# Tuning an antibody Fv against a bacterial ferredoxin-type protein

The target, a bacterial 2Fe-2S ferredoxin-type domain-containing protein: MKLNVVDRDGQTHELEVPAQGSLMEALRDPDYGLAAACGGMCSCATCHVYVAPEWIDRVPDRQSDEHELLTELEFAQKHSRLSCQIPLGAHLDGLQLTLAPEE

The starting Fv: VH: QVELVQSGAEVKKPGESLKISCKGSGYTKKSILDGWVRQAPGKGLEWMGEILYFNSQTEYSPSFQGQVTISADKSISTAYLQWSSLKASDTAMYYCARGSVIDDYFDYWGQGTLVTVSS VL: DIALTQPASVSGSPGQSITISCTGTSSDDGGRNYVSWYQQHPGKAPKLMIYENSNRPSGVSNRFSGSKSGNTASLTISGLQAEDEADYYCSSYHSPTLRLVFGGGTKLTVL

The two are predicted to dock like this:
């Protein structure tokens, strides 16, 4: 599946990744992801992304634990998600996202 | 104690400029969003737009796009609503409201600023 | 496509339960689905009464309850009291357009 990612330097990347696992796993994998884009250490709490508005309805809703963590992030936006909370699949082919600044 | 304190009431003439303010204190969440809401006399609430403090990103209602400017100064926790040229139809109560950026509601509201524009 | 419709007025007697409806046109907006409710007494700022369809903030009486079914949200006030006489607004956030929308408001009269 394709991912369209804007990195922390504002550069756009089109990635080809497996349509399985989490978005976090895809972004940190050195074989097909942007490993450096996650700041070298990518955990659910530190791999914060902005999902493009036209895609937000195709990803699962935030659960309460994700919501609470996001309210503590300085750089949260309306479409902020933790990438570990987004399972990949064919329904997300072409997903558009931006890496949030490091906290 | 979260508190939003707005600037005082204004009496203006058409064509004059105006900038009103909303200063917040006591809000503990880091991702802060301030919205501006208009209420014309005897009318309902109208969302005008909002601003995210961390990057000054603004969103405007289509009805208010190009009619007002929303800005903020994070260093003093203050949001602003500004007109370059007031019209009589701008006579209304103006509320500021605050929430977390990722919430879809405002949990705190200012006392309102009455703006009267008349010849 | 981004309108929330409320009745202009509702009324009830003390001790009764009343329900205020909020109907959206949002069959295609798919966004958050969350509706909030605000109470406004004359000359006062709005106060959040319900968020995320059914949650009450701290300090809001349990006489106020919210629900949502399909395209319609409801605010129910049980054990109606004179101080409940106010204007009530629903609101929803339309994710794709980044717009918050208020309903037209409902004036509650306690007879």
């Amino acid at each position: 599946m394709k991912l369209n990612v804007v990195d922390r330097d504002g550069q756009t990347h089109e990635l080809e990744v497996p349509a399985q696992g989490s978005l976090m796993e895809a972004l940190r994998d050195p074989d097909y992801g942007l490993a450096a884009a996650c700041g070298g250490m990518c955990s659910c709490a530190t791999c914060h992304v902005y999902v493009a508005p036209e895609w937000i309805d195709r990803v699962p809703d935030r659960q309460s634990d994700e919501h609470e963590l996001l309210t503590e992030l300085e750089f949260a936006q309306k479409h902020s998600r933790l990438s570990c909370q987004i399972p990949l699949g064919a329904h997300l082919d072409g997903l558009q996202l931006t890496l949030a600044p490091e906290e | 104690q979260v508190e939003l304190v707005q600037s005082g009431a204004e009496v203006k003439k058409p064509g004059e400029s105006l900038k009103i303010s909303c200063k917040g204190s006591g809000y503990t969440k880091k991702s802060i969003l301030d919205g501006w809401v208009r209420q014309a006399p005897g009318k309902g609430l109208e969302w005008m737009g909002e601003i995210l403090y961390f990057n000054s990103q603004t969103e405007y209602s289509p009805s208010f796009q190009g009619q007002v400017t929303i800005s903020a100064d994070k260093s003093i926790s203050t949001a602003y609503l500004q007109w370059s040229s007031l019209k009589a139809s701008d006579t209304a109560m103006y509320y500021c409201a605050r929430g977390s950026v990722i919430d879809d509601y405002f949990d705190y509201w200012g006392q309102g600023t009455l703006v009267t524009v008349s010849s | 496509d981004i309108a929330l419709t409320q009745p202009a007025s509702v009324s009830g007697s003390p001790g009764q339960s009343i329900t205020i409806s909020c109907t959206g046109t949002s069959s295609d907006d798919g966004g958050r689905n969350y509706v909030s409710w605000y109470q406004q007494h004359p000359g006062k700022a709005p106060k959040l009464m319900i968020y995320e369809n059914s949650n009450r903030p701290s300090g809001v009486s349990n006489r106020f309850s919210g629900s949502k079914s399909g395209n319609t949200a409801s605010l129910t006030i049980s054990g109606l009291q004179a101080e409940d006489e106010a204007d009530y607004y629903c609101s929803s956030y339309h994710s794709p357009t980044l717009r918050l929308v208020f309903g037209g408001g409902t004036k509650l009269t306690v007879l």

Antibody residues carry the prefix VH or VL, and unprefixed residues belong to the target. Numbering is sequential along each chain. All structures and outcomes here are computed, and none has been checked by experiment.

The site spans a helix and an adjoining loop. VH Ile102 rests against His67, Leu70 and Thr71 of the helix, and against Arg62. VH Leu52, VH Phe54 and VH Val101 cover the loop from Phe75 to Gln77, while Lys78 meets VL Tyr93 and forms a salt bridge with VH Glu50.

## 1. VL Y34K

The CDR-L1 replacement VL Y34K is predicted to stabilize the complex. The tyrosine has no consistent partner on the target, whereas the flexible, positively charged lysine reaches Asp61. That new salt bridge probably explains the gain, and this mutant becomes the parent sequence.

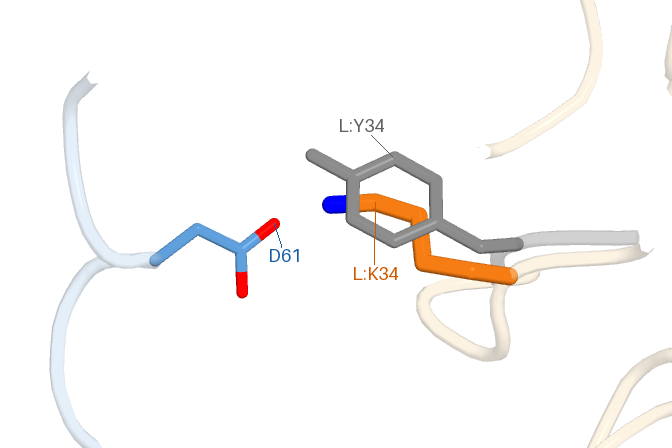
VL Y34K beside Asp61, with the old side chain gray, the new one orange and the target blue. Dashes in these pictures mark polar contacts in a single prediction; the text follows the consensus of the predictions, so the two can differ.

## 2. VL P96I

Predicted binding is essentially unchanged by VL P96I, so the parent sequence stays. This CDR-L3 proline makes no lasting contact and isoleucine only grazes Pro53, presumably burying too little surface to matter.

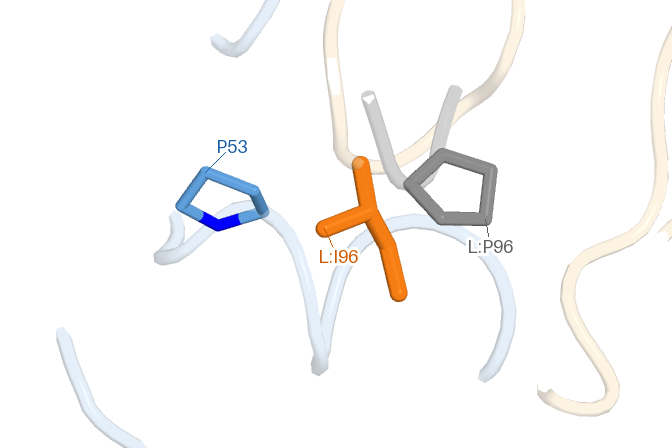
VL P96I near Pro53.

## 3. VH L33Y

VH L33Y comes out behind in the prediction and is dropped. Both leucine and tyrosine merely brush Lys78 from this CDR-H1 position, so the contacts do not explain the loss.

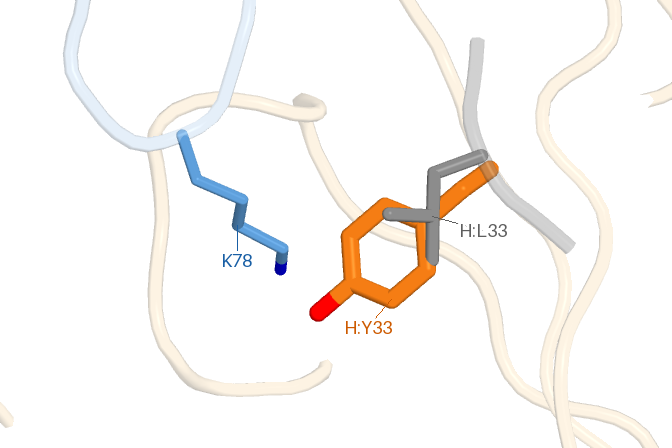
VH L33Y near Lys78.

## 4. VH Q57Y and VH I102Y

Together, VH Q57Y and VH I102Y are predicted to destabilize the complex. In the parent sequence, VH Gln57 in CDR-H2 hardly reaches Gln77, while VH Ile102 in CDR-H3 fits against the helix and hydrogen-bonds to Arg62 through its backbone. Tyrosine may be too bulky there, but the mutant cannot be placed reliably, and either replacement could be responsible.

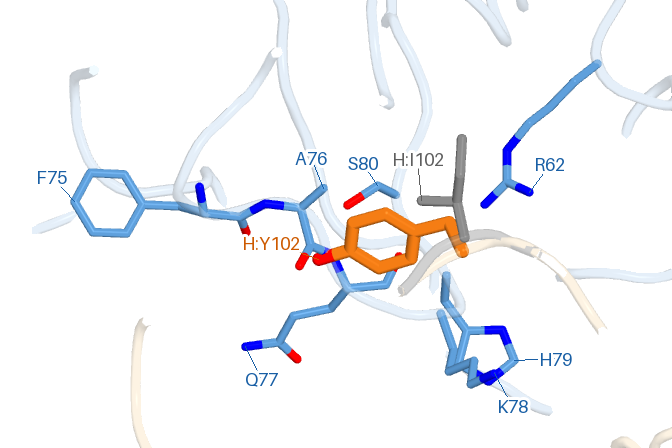
VH I102Y laid onto the parent pose, with Arg62 and Phe75 to Ser80.

## 5. VH S100T and VL D29N

The mutant combining VH S100T and VL D29N comes out level in the prediction. Threonine's extra methyl group turns a glancing contact with Thr71 into packing, and asparagine removes a negative charge near Asp57. VH Val101 meanwhile trades its backbone hydrogen bond to Lys78 for packing. These changes may cancel or simply be small, and neither replacement is kept.

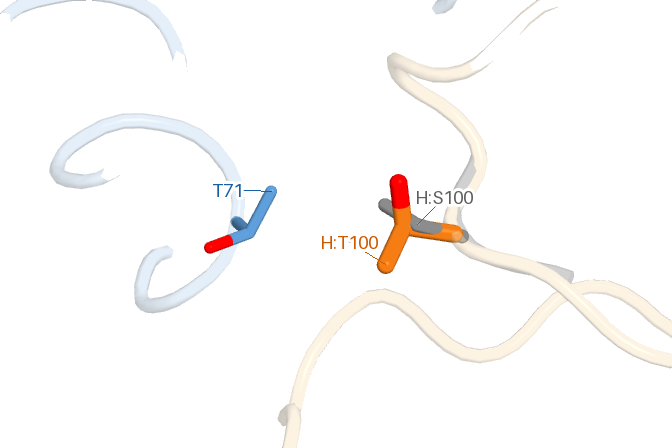
VH S100T beside Thr71.

## 6. VH E50Q and VH I102Y

With VH E50Q and VH I102Y, predicted binding is far weaker. Neutral glutamine cannot preserve the salt bridge from CDR-H2 to Lys78, and tyrosine again replaces the isoleucine at the helix. The steeper fall than in mutant 4 suggests that the charge matters, although there is no dependable structure to support this.

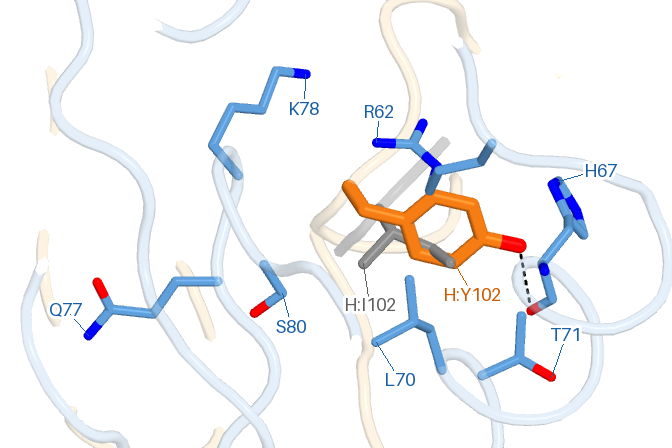
VH I102Y among Arg62, His67, Leu70, Thr71 and Lys78.

## 7. VH L33M and VH I102W

Pairing VH L33M with VH I102W weakens predicted binding. The leucine has little contact with Lys78 to lose, whereas the isoleucine has several close neighbors that a large indole could crowd. Tryptophan is thus the likelier cause, but the binding geometry is uncertain and the two effects cannot be separated.

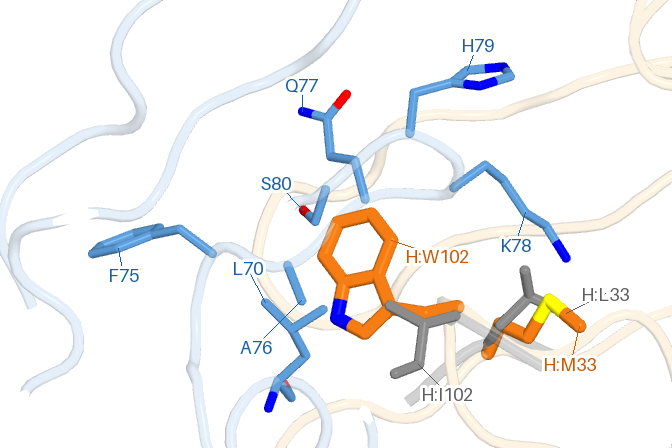
VH I102W and VH L33M laid onto the parent pose, with Leu70 and Phe75 to Ser80.

## 8. VH S31W

VH S31W is predicted to destabilize the complex severely. The small CDR-H1 serine lightly touches Leu70, Thr71, Leu73, Glu74 and Ala76, where the helix runs into the loop. No convincing arrangement emerges for the mutant, plausibly because this space cannot hold tryptophan.

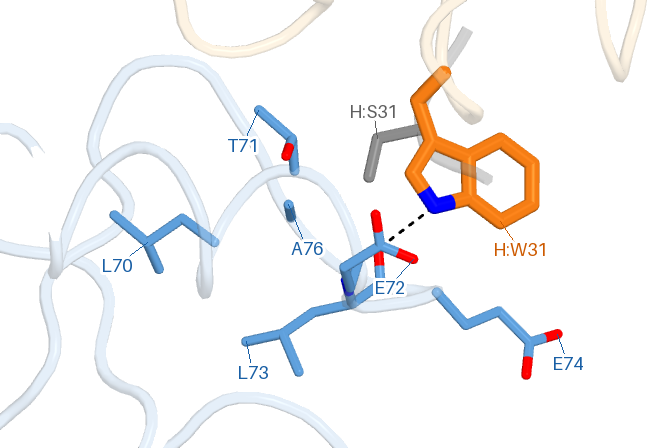
VH S31W with Leu70 to Glu74 and Ala76.

## 9. VH F54K and VH V101E

The mutant carrying VH F54K and VH V101E falls behind in the prediction. Lysine exchanges the phenylalanine's packing against Glu74, Phe75 and Gln77 for a hydrogen bond to the Glu74 backbone. Glutamate only skims the stretch from Ala76 to Lys78 that valine holds.

The Fv shifts, gaining a salt bridge from VH Asp103 to Arg62 but losing those from VH Lys74 to Glu74 and VL Arg32 to Asp61. As a pair, the charged residues seem poor substitutes for nonpolar cover over the loop.

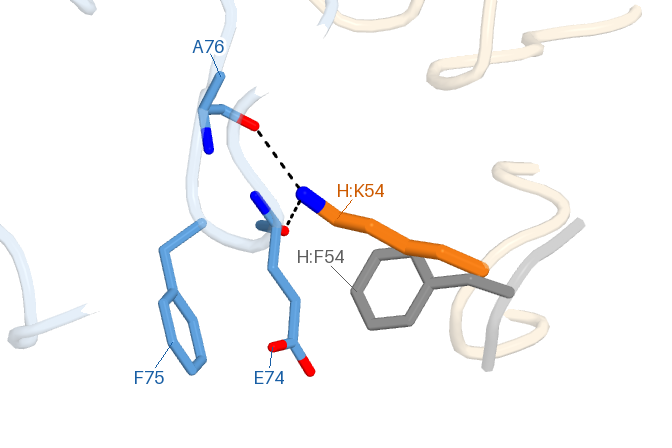
VH F54K with Glu74, Phe75 and Ala76, the old binder laid onto the new pose.

## 10. VH F54W and VL S95N

Predicted binding is stronger with VH F54W and VL S95N. In CDR-H2, tryptophan keeps an aromatic ring against Phe75 and Gln77 and adds a hydrogen bond to the Ala76 backbone, which a phenyl ring cannot offer. In CDR-L3, asparagine leans on Ile56 and hydrogen-bonds to Asp57, both of which serine only grazes.

VH Ser31 also gains hydrogen bonds to the backbone of Glu74 and Ala76. This mutant alone cannot apportion the credit, and both replacements enter the parent sequence.

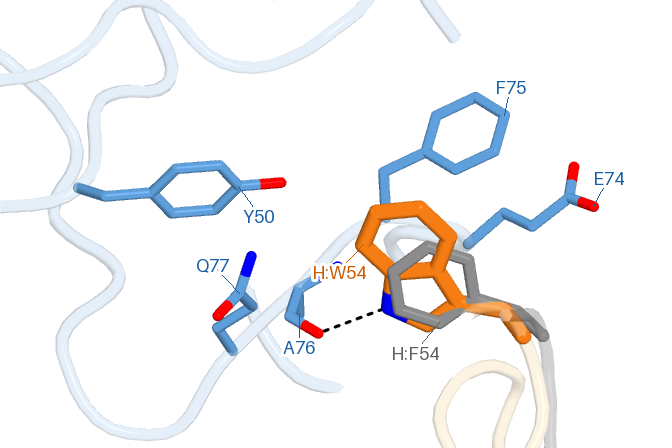
VH F54W with Tyr50 and Glu74 to Gln77.

## 11. VH I102S

VH I102S comes out far behind in the prediction. Serine makes backbone hydrogen bonds to Arg62 and His67, but all the isoleucine's packing disappears, as do the bonds from VH Ser31 to Glu74 and Ala76. This single replacement suggests that the space between helix and loop needs hydrophobic filling.

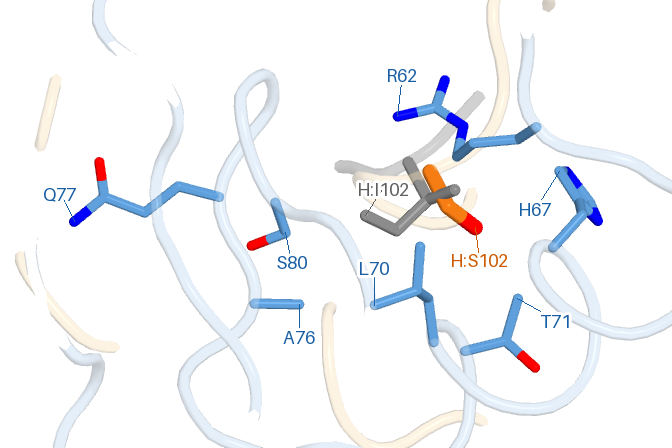
VH I102S among Arg62, His67, Leu70, Thr71 and Ala76.

## 12. VH S31A and VH W54N

Combining VH S31A with VH W54N is predicted to destabilize the complex. Alanine sits against Ala76 but lacks the hydroxyl that bonds to the loop backbone. Asparagine does bond to that backbone, at Glu74 and Ala76, yet gives up the packing against Phe75 and Gln77. Either loss could account for the result.

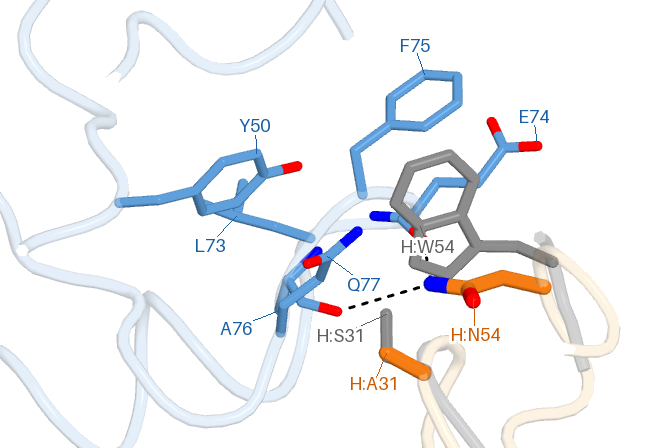
VH W54N and VH S31A with Tyr50 and Leu73 to Gln77.

## 13. VL N95S

The reversion VL N95S leaves predicted binding about the same, and the parent sequence retains asparagine. Serine loses the packing against Ile56 but can also hydrogen-bond to Asp57. By inference, VH F54W supplies most of the gain in mutant 10.

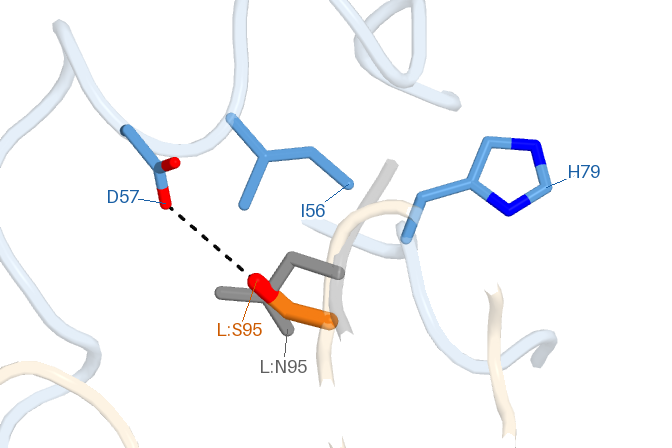
VL N95S with Ile56, Asp57 and His79.

## 14. VL Y93E

VL Y93E makes no appreciable difference to the prediction and is not adopted. Tyrosine's packing against Lys78 gives way to a salt bridge, while VH Val101 and VH Asp103 lose backbone hydrogen bonds to that lysine. With its hydrocarbon stem and charged tip, Lys78 appears to accept either kind of partner.

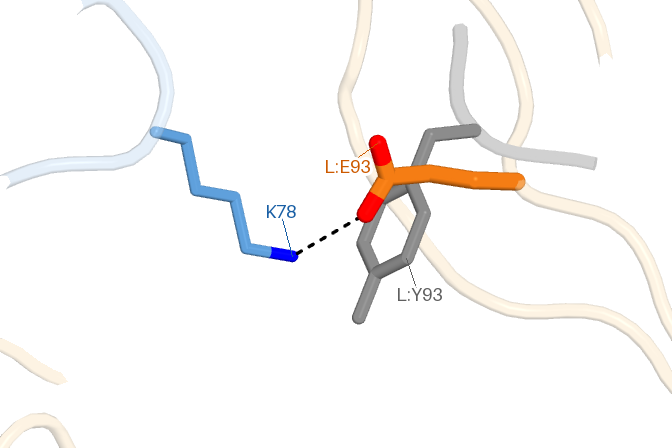
VL Y93E beside Lys78.

## 15. VH I102R and VL Y93A

Predicted binding is much weaker when VH I102R accompanies VL Y93A. Arginine brings a long, charged side chain to a hydrophobic contact beside Arg62, and alanine removes the ring that lies against Lys78. Both could hurt, but the modelled placement is too uncertain to show how.

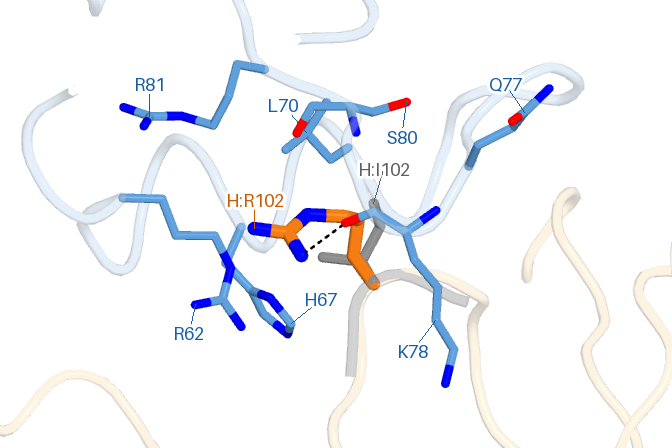
VH I102R with Arg62, His67, Leu70, Lys78 and Arg81.

## 16. VH W54N

On its own, VH W54N comes out behind in the prediction. A hydrogen bond to the Glu74 backbone apparently cannot replace the indole's contacts with Phe75, Ala76 and Gln77, and VH Ser31 loses its bonds to Glu74 and Ala76. This replacement could therefore explain mutant 12 without any harm from VH S31A.

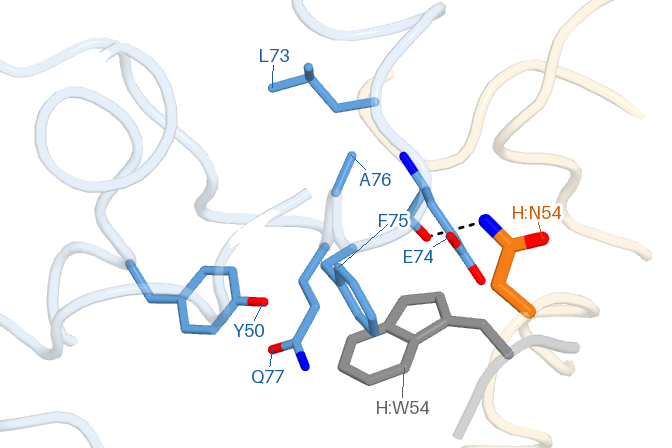
VH W54N with Tyr50 and Leu73 to Gln77.

## 17. VL D29I and VL L98Q

VL D29I and VL L98Q together are predicted to stabilize the complex, and both are kept. Isoleucine has no consistent target contact but removes a negative charge near Asp57, while glutamine lies against Lys78 and His79 as leucine does.

Elsewhere, VL Arg32 gains a hydrogen bond to the Ile56 backbone and packing against Asp61. Lys78 regains its salt bridge with VH Glu50, absent from the parent model, but loses hydrogen bonds to CDR-H3 and packing with VL Tyr93. Reduced repulsion may help, yet mutant 5 removes the same charge without benefit, so neither replacement earns sole credit.

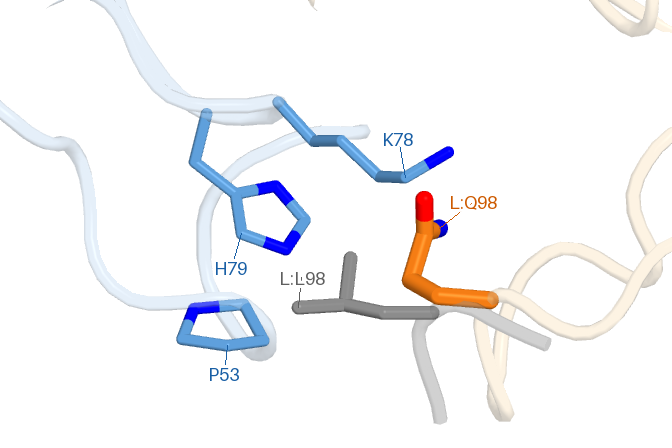
VL L98Q with Pro53, Lys78 and His79.

## The resulting Fv and what the target favors

Mutant 17 is the best design overall and comes out far ahead of the starting Fv in the prediction. It carries VH F54W together with VL D29I, Y34K, S95N and L98Q, and its interface is modelled with confidence.

Its sequence: VH: QVELVQSGAEVKKPGESLKISCKGSGYTKKSILDGWVRQAPGKGLEWMGEILYWNSQTEYSPSFQGQVTISADKSISTAYLQWSSLKASDTAMYYCARGSVIDDYFDYWGQGTLVTVSS VL: DIALTQPASVSGSPGQSITISCTGTSSDIGGRNKVSWYQQHPGKAPKLMIYENSNRPSGVSNRFSGSKSGNTASLTISGLQAEDEADYYCSSYHNPTQRLVFGGGTKLTVL

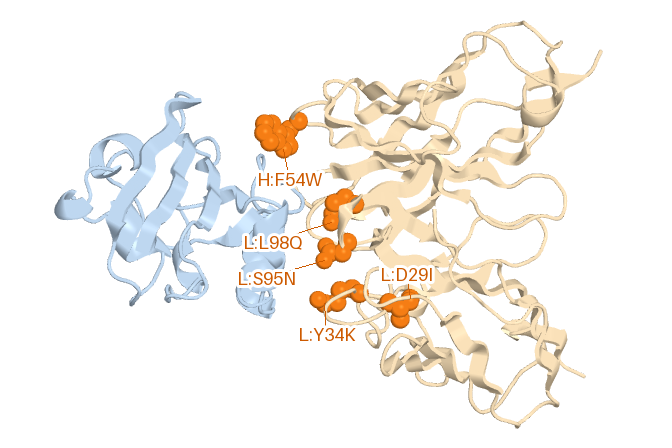
The final complex, with the target pale blue, the Fv pale orange and side chains that differ from the start as orange spheres.

The predictions favor a medium-sized hydrophobic side chain, VH Ile102, between the target's helix and loop. They also favor an aromatic ring over Phe75 and Gln77, best supplied by VH Trp54, which also bonds to the Ala76 backbone. Small VH Ser31 and nonpolar VH Val101 complete the hold on this loop.

Around that core, the models favor complementary charges, with VL Lys34 facing Asp61 and, less certainly, VH Glu50 facing Lys78. CDR-L3 is more tolerant, accepting the single replacements tried at VL positions 93, 95 and 96.

On the same predicted evidence, avoid serine at VH 102, tryptophan at VH 31, tyrosine at VH 33 and asparagine at VH 54. Aromatics or arginine at VH 102, and charges at VH 54 and VH 101, also look unfavorable, although they appear only in double mutants.